The target is a Bro-N domain-containing protein from Bacillales.

Target sequence, possibly a single domain: MAAEQRLSQVLTKKLGYYVPISEIGYETIWFMKDEVDNKLIPPQIIEHLAQPIIANSASFTDADGNYYLVIIIEIGLPEPYEVWLVNDEIVSDFLGDVD

Starting nanobody, numbered sequentially along the chain: QVQLVETGGGLVQPGGSLRLSCTASGFTFGDDYDNWVRQAPGKGLEWLSGIKVETGTTYYADSVKGRFTISRDNAKNTLYLQMNSLQPDDTAVYFCAKLVLRYRPGFGIPYYFAYWGQGTQVTVSS

The predicted pose of the binder on its target:
Amino acid sequence: MAAEQRLSQVLTKKLGYYVPISEIGYETIWFMKDEVDNKLIPPQIIEHLAQPIIANSASFTDADGNYYLVIIIEIGLPEPYEVWLVNDEIVSDFLGDVD
Amino acid sequence: QVQLVETGGGLVQPGGSLRLSCTASGFTFGDDYDNWVRQAPGKGLEWLSGIKVETGTTYYADSVKGRFTISRDNAKNTLYLQMNSLQPDDTAVYFCAKLVLRYRPGFGIPYYFAYWGQGTQVTVSS
Repeated sequence: MAAEQRLSQVLTKKLGYYVPISEIGYETIWFMKDEVDNKLIPPQIIEHLAQPIIANSASFTDADGNYYLVIIIEIGLPEPYEVWLVNDEIVSDFLGDVD
Repeated sequence: QVQLVETGGGLVQPGGSLRLSCTASGFTFGDDYDNWVRQAPGKGLEWLSGIKVETGTTYYADSVKGRFTISRDNAKNTLYLQMNSLQPDDTAVYFCAKLVLRYRPGFGIPYYFAYWGQGTQVTVSS
């Protein structure tokens, strides 16, 4: 639920129309620590995590076919780690003007 | 239809041994990891061990290294956990979990979806 709410809130501001939670895909996903790309999850985050890494993901496809994905890792961390992808590309400044 | 069924739980005295089995159906072989996870009364999930199905490479949590051994019979599509030197704090429900490659976002990194069995109770008590 938190990942869906996060994606709904961020995309509603970014896209300029309401993105309801009912249109957001949600999945609990797992990573093996030795297979994760350091661009997706940096080594300083990985070192604090148990094997395997458990994350929540939320996704939405807009009318133009753009695919938005947020991956949130909370378990084992003092603060949540988030990474945002658009069309399978990491977007490091995705939240720039939303917050 | 994906299904995982654990067997082999039961009551055992401290120092004893048990072998758990998990039979999978409805899966295609591939880049899968098979795992054992347990949940002790009033506690969260604890990952114990994993095996990469394609390669046979095994992984263990420090808490069970040397006492537990994970293995597979690929012909029977069955996962095993041999548990030795059991102590009362090993009492838990033991689950098998199959991580199946489902989605590769970004730089082709594997994501895994977990299928879970119903669990089997292991009780270690004198």

All structures and binding effects here come from computation, and none has been measured.

Problem: The starting nanobody is our reference, and it has no reliable placement on the target. What does F113->D do, trading an aromatic ring in its CDR3 loop for a negative charge?

Solution: Predicted binding is essentially unchanged, and the reference stays. The placement remains uncertain, so we learn little about what this position needs.

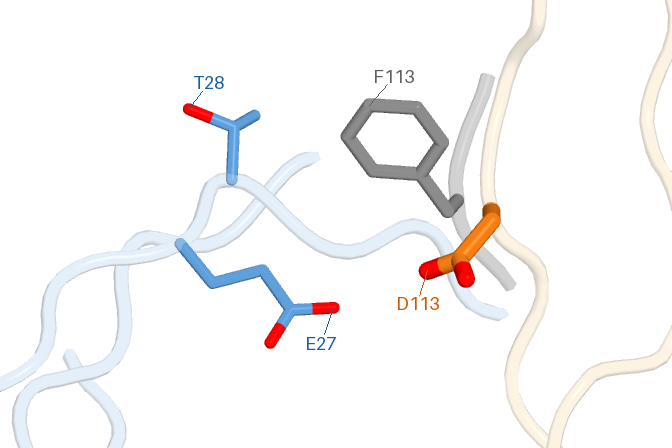
Binder mutation F113->D near target E27 and T28, with the old side chain in gray, the new one in orange and target residues in blue. In every panel, a dashed line is a polar contact in that particular model; the text goes by what most predictions agree on, which may be fewer bonds.

Problem: Y111->I and Y112->M swap neighboring CDR3 tyrosines, with no assignable contacts, for nonaromatic hydrophobic residues. How does the binder fare?

Solution: The pair brings a predicted loss and is dropped. Both rings and both hydroxyls are gone, but there is no trustworthy complex to show which matters.

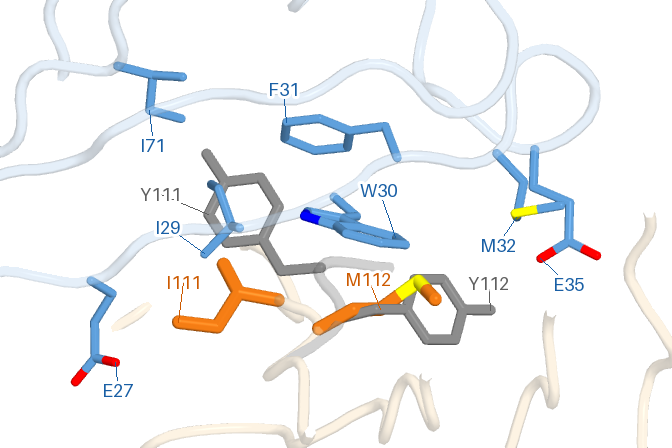
Binder mutations Y111->I and Y112->M, with target E27, I29, W30, F31, M32 and E35.

Problem: Y59->R puts a positive charge in CDR2, while Y112->A and F113->I remove rings from CDR3. None of the old residues has a known partner. What follows?

Solution: Predicted binding is reduced, so we keep the starting sequence. This variant also lacks a dependable placement, leaving the cause open.

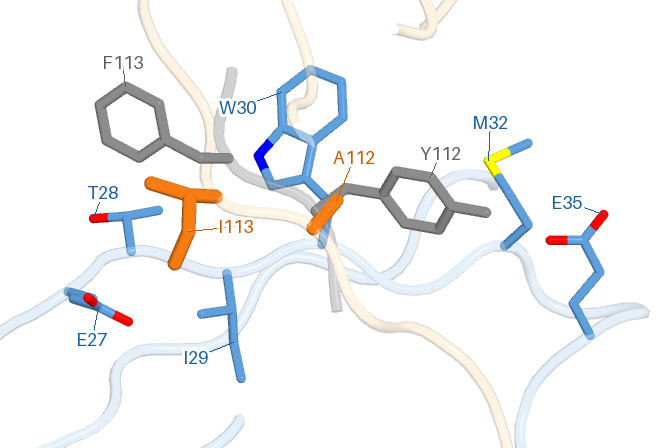
Binder mutations Y112->A and F113->I, with target E27, T28, I29, W30, M32 and E35.

Problem: Y103->T keeps a hydroxyl on a much smaller side chain, at another CDR3 position with undefined contacts. Does the size matter?

Solution: The prediction hardly moves, and the reference stands. The binder still has no settled site on the target.

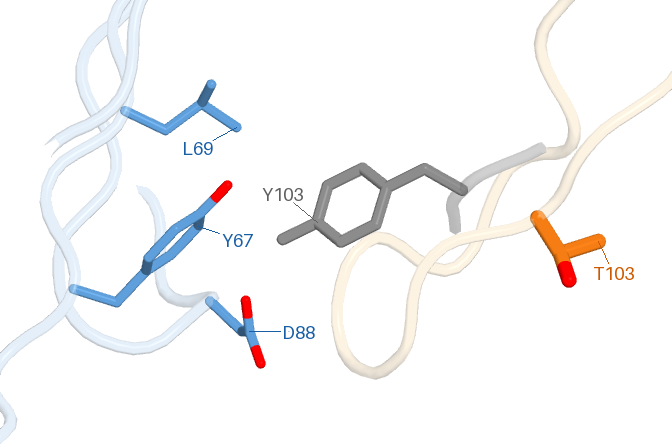
Binder mutation Y103->T, with target Y67, L69 and D88.

Problem: Within the unplaced CDR3, R102->L removes a charge, G106->R adds one in place of a flexible glycine, and A114->L adds bulk. What is the net effect?

Solution: It is a predicted loss, and none of the mutations is kept. No reliable contacts emerge to explain it.

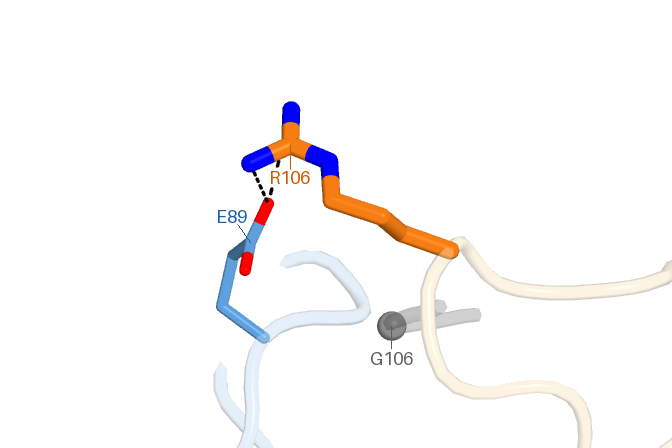
Binder mutation G106->R near target E89, with the old binder overlaid on the new pose.

Problem: R104->F replaces a long, charged CDR3 side chain, also without a defined partner, with a nonpolar ring. What happens?

Solution: Predicted binding is greatly improved, and this becomes the reference. The nanobody now takes up a well-defined position, with its F104 against target I29, S57, L69 and I71. These strand residues form a mostly hydrophobic patch, which probably welcomes a phenyl ring far more than an arginine whose charge is costly to bury. As the only mutation in this step, it earns the credit.

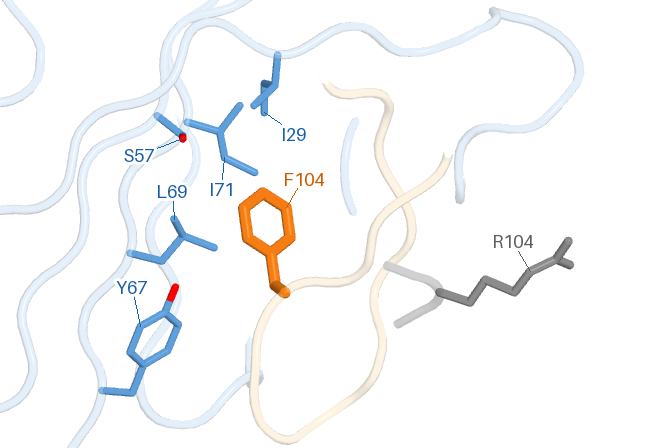
Binder mutation R104->F among target I29, S57, Y67, L69 and I71, with the old binder overlaid on the new pose.

Problem: Binder F107 rests on target D88 and hydrogen bonds to it through the backbone. Binder Y112 pairs backbones with target W30, lies against W30 and M32, and hydrogen bonds to E35. What do F107->L and Y112->F do?

Solution: Predicted binding is reduced, and the reference holds. L107 preserves the D88 contacts, and F112 keeps those with W30 and M32. Without the hydroxyl, though, the bond to target E35 disappears, and binder D32 now sits near that like charge. A poorer environment for E35 is a plausible cause, although the mutations are not tested separately.

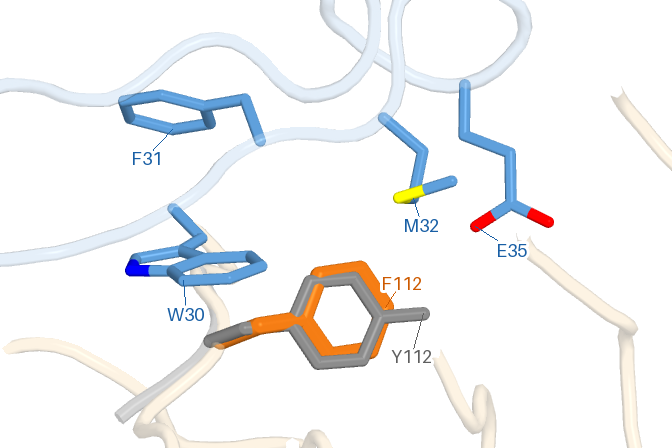
Binder mutation Y112->F, with target W30, F31, M32 and E35.

Problem: Binder F113 only grazes target E27. How does the branched side chain of F113->I compare?

Solution: Predicted binding stays about level, so the mutation is not adopted. I113 presses against E27, but that glutamate loses its salt bridge to binder R102 and its packing with binder Y111. The changes may simply cancel.

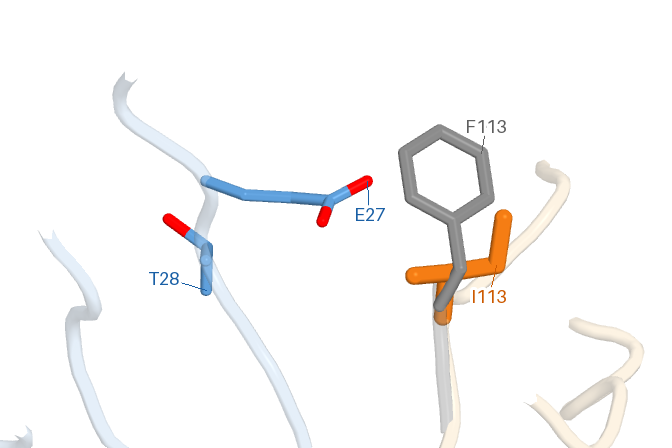
Binder mutation F113->I beside target E27 and T28.

Problem: Binder I109, in CDR3, makes only glancing contact with target L40 and L85. What comes of extending its reach with I109->Y?

Solution: There is no clear predicted gain or loss, and isoleucine stays. The tyrosine spreads across target D37, L40, L85 and I90, while binder F107 loses both its packing and its backbone bond to target D88. New contact at one point on the loop seems to be paid for at another.

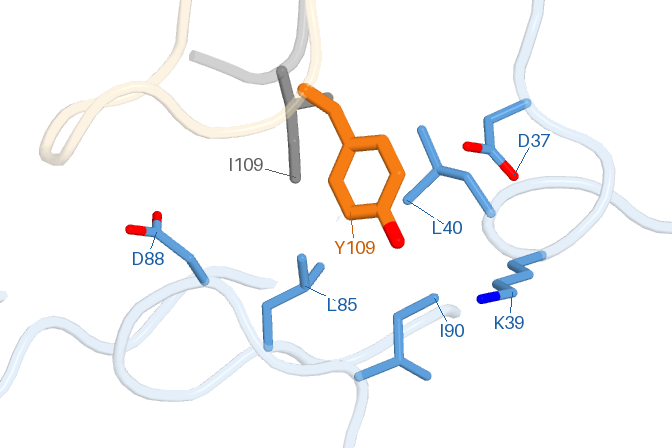
Binder mutation I109->Y, with target D37, K39, L40, L85, D88 and I90.

Problem: Binder P105 leans on target Y67, and binder F107 has its packing and backbone bond with target D88. What if P105->G and F107->G remove both side chains?

Solution: The result is a predicted gain, and both glycines enter the reference. They make little contact themselves: G105 brushes Y67 and D88, and G107 brushes D88. However, the backbone of binder G106 now bonds to D88, and binder I109 settles onto target L85. Glycine allows backbone angles that other residues resist, so the pair may let the loop fit the surface more comfortably.

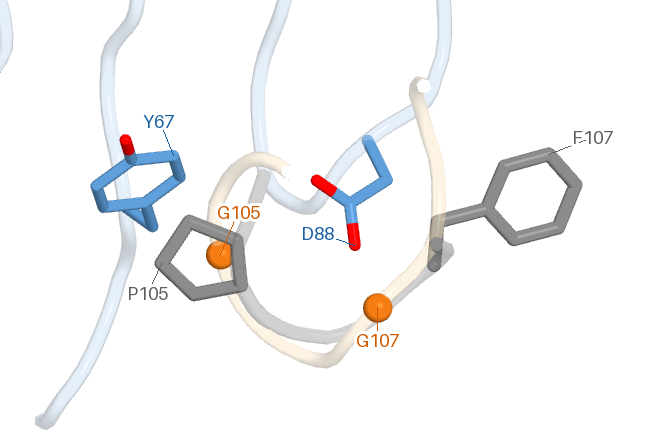
Binder mutations P105->G and F107->G, with target Y67 and D88.

Problem: Binder R102 forms a salt bridge with target E27, while binder F104 covers target I29, S57, L69 and I71. How do R102->G and F104->Y play out?

Solution: They cause a large predicted loss and are discarded. G102 has no lasting contact, and binder Y111 loses its hydrogen bond and packing with E27. Y104 keeps most of the patch but no longer meets I71. Leaving E27 without these partners could be costly, as could bringing a hydroxyl to a nonpolar surface, and this step cannot separate the two.

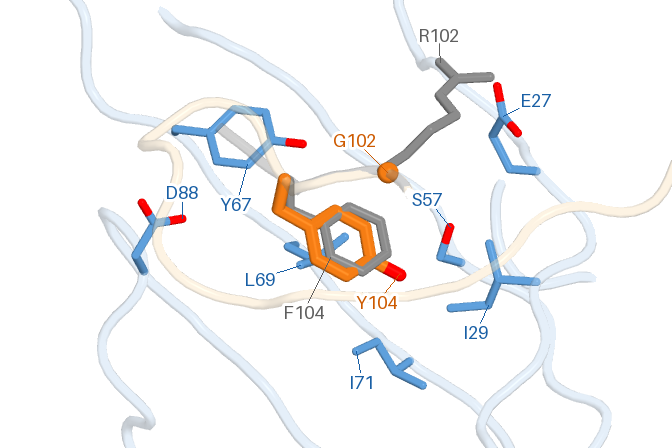
Binder mutations R102->G and F104->Y, with target E27, I29, S57, L69 and I71.

Problem: In the binder's CDR2, K52 makes a salt bridge with target E35. What happens when K52->N is combined with F104->I, which replaces the ring on the hydrophobic patch?

Solution: Predicted binding falls sharply, leaving the reference in place. The shorter, neutral N52 scarcely reaches E35, and I104 holds target L69 and I71 but loses I29 and S57. Isoleucine appears too small to span the patch, though the missing salt bridge may account for much of the loss.

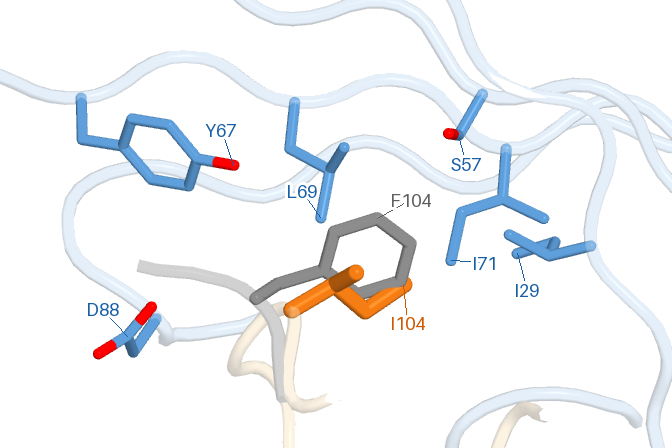
Binder mutation F104->I, with target I29, S57, Y67, L69 and I71.

Problem: Near the ends of the binder's CDR3, A97 has no consistent target contact, L99 touches target W30, and F113 now lies against target E27. What do A97->V, L99->F and F113->R do together?

Solution: Predicted binding is improved, and all three join the reference. V97 still makes no lasting contact, F99 reaches target M32 and P52 as well as W30, and R113 takes over the E27 salt bridge from binder R102.

Elsewhere, target Y67 gains packing from binder F104 and a backbone hydrogen bond from binder G105. Binder Y112 closes onto target E35, while binder G106 gives up its bond to target D88. Broader hydrophobic coverage and a well-placed positive charge are both plausible contributors, but neither is isolated.

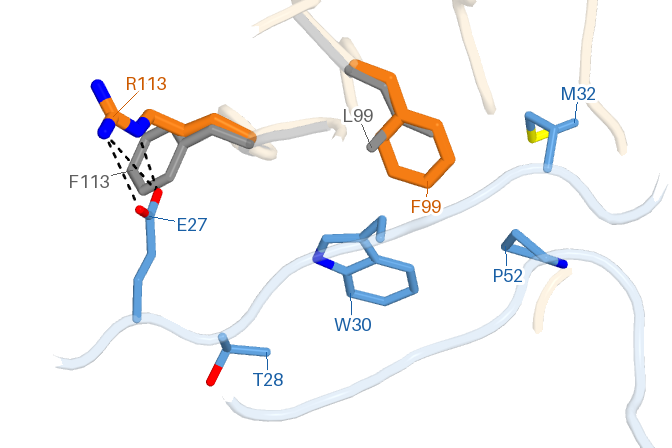
Binder mutations L99->F and F113->R, with target E27, T28, W30, M32 and P52.

Problem: Binder Y33, in CDR1, sits against target M32 and E35 and hydrogen bonds to E35, the salt bridge partner of binder K52. Binder Y111 lies across target E27, I29 and F31 and hydrogen bonds to E27. What follows from Y33->N, K52->N and Y111->L?

Solution: The predicted loss is large, and the variant is set aside. It can no longer be placed reliably on the target. Changing partners of both E35 and E27 probably removes too much support at once, though no single mutation can be blamed.

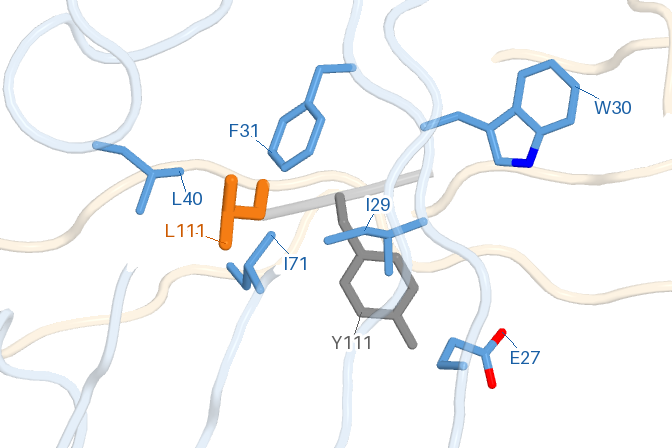
Binder mutation Y111->L, with target E27, I29, W30, F31, L40 and I71.

Problem: Binder Y111 offers a hydrogen bond to target E27 and a ring that covers E27, I29 and F31. What does the smaller, polar side chain of Y111->N do on its own?

Solution: Predicted binding is strongly reduced, so tyrosine stays. N111 still hydrogen bonds to E27, but the packing is gone. The effect spreads along the loop: binder F104 and G105 lose their contacts with target Y67, and binder G108 loses a backbone bond to target D88. This suggests that the hydrogen bond is not enough, and that the ring both covers the target and braces CDR3.

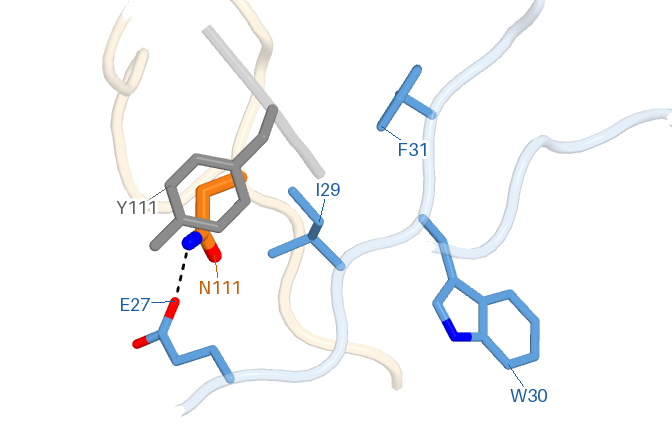
Binder mutation Y111->N, with target E27, I29, W30 and F31.

Problem: Binder Y33 and Y112 each touch target M32 and E35 and hydrogen bond to E35. Y112 also packs and pairs backbones with target W30, while binder G107 just skims target D88. What is the effect of Y33->F, G107->N and Y112->V?

Solution: A large predicted loss leaves the reference as it is. The variant has no dependable placement, so its contacts cannot be read. Losing both hydroxyls that serve E35 is a reasonable explanation, consistent with the step containing Y112->F, but the missing ring at 112 or a stiffer loop at 107 could also contribute.

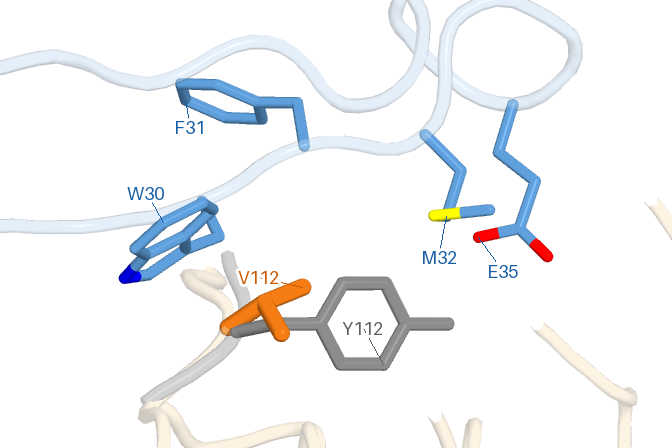
Binder mutation Y112->V near target W30, F31, M32 and E35, with the variant overlaid on the earlier design's pose.

The best design overall carries A97->V, L99->F, R104->F, P105->G, F107->G and F113->R. It has a confidently modelled interface and a large predicted gain over the start.

Final sequence: QVQLVETGGGLVQPGGSLRLSCTASGFTFGDDYDNWVRQAPGKGLEWLSGIKVETGTTYYADSVKGRFTISRDNAKNTLYLQMNSLQPDDTAVYFCVKFVLRYFGGGGIPYYRAYWGQGTQVTVSS

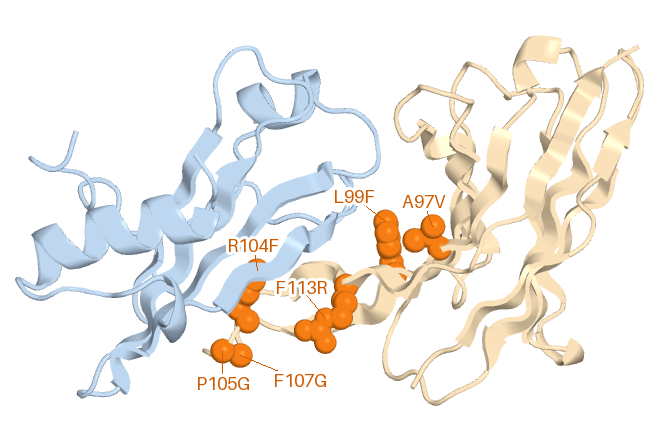
The whole final complex, with the target in pale blue, the binder in pale orange and side chains that differ from the start as orange spheres.

Against this target, the predictions favor aromatic side chains laid over its exposed strands. The clearest evidence is for binder F104, on target I29, S57, Y67, L69 and I71, and binder Y111, on target E27, I29 and F31. Binder F99 and Y112 extend the coverage to target W30 and M32, with Y112 also bonding backbone to backbone. The binder's framework tryptophans, never mutated here, add contact too: W47 with target Q51 and P52, and W116 with target W30.

Around that core, the predictions favor positive charges and hydrogen bond donors facing the target's acidic residues. Target E35 takes binder K52 and the hydroxyls of Y33 and Y112, target E27 takes binder R113 and Y111, and target D34 takes binder Y59. Glycines at binder positions 105 and 107 are favored as a pair, perhaps because they let the loop's backbone approach target Y67 and D88.

The changes to avoid, as modelled, are arginine at binder position 104 and a small polar residue at 111. Combinations that replace F104 or strip partners from target E35 or E27 also fare poorly, though the blame cannot be divided among their mutations. Extra bulk, as at binder position 109, offers no predicted gain when it displaces contacts that the loop already makes.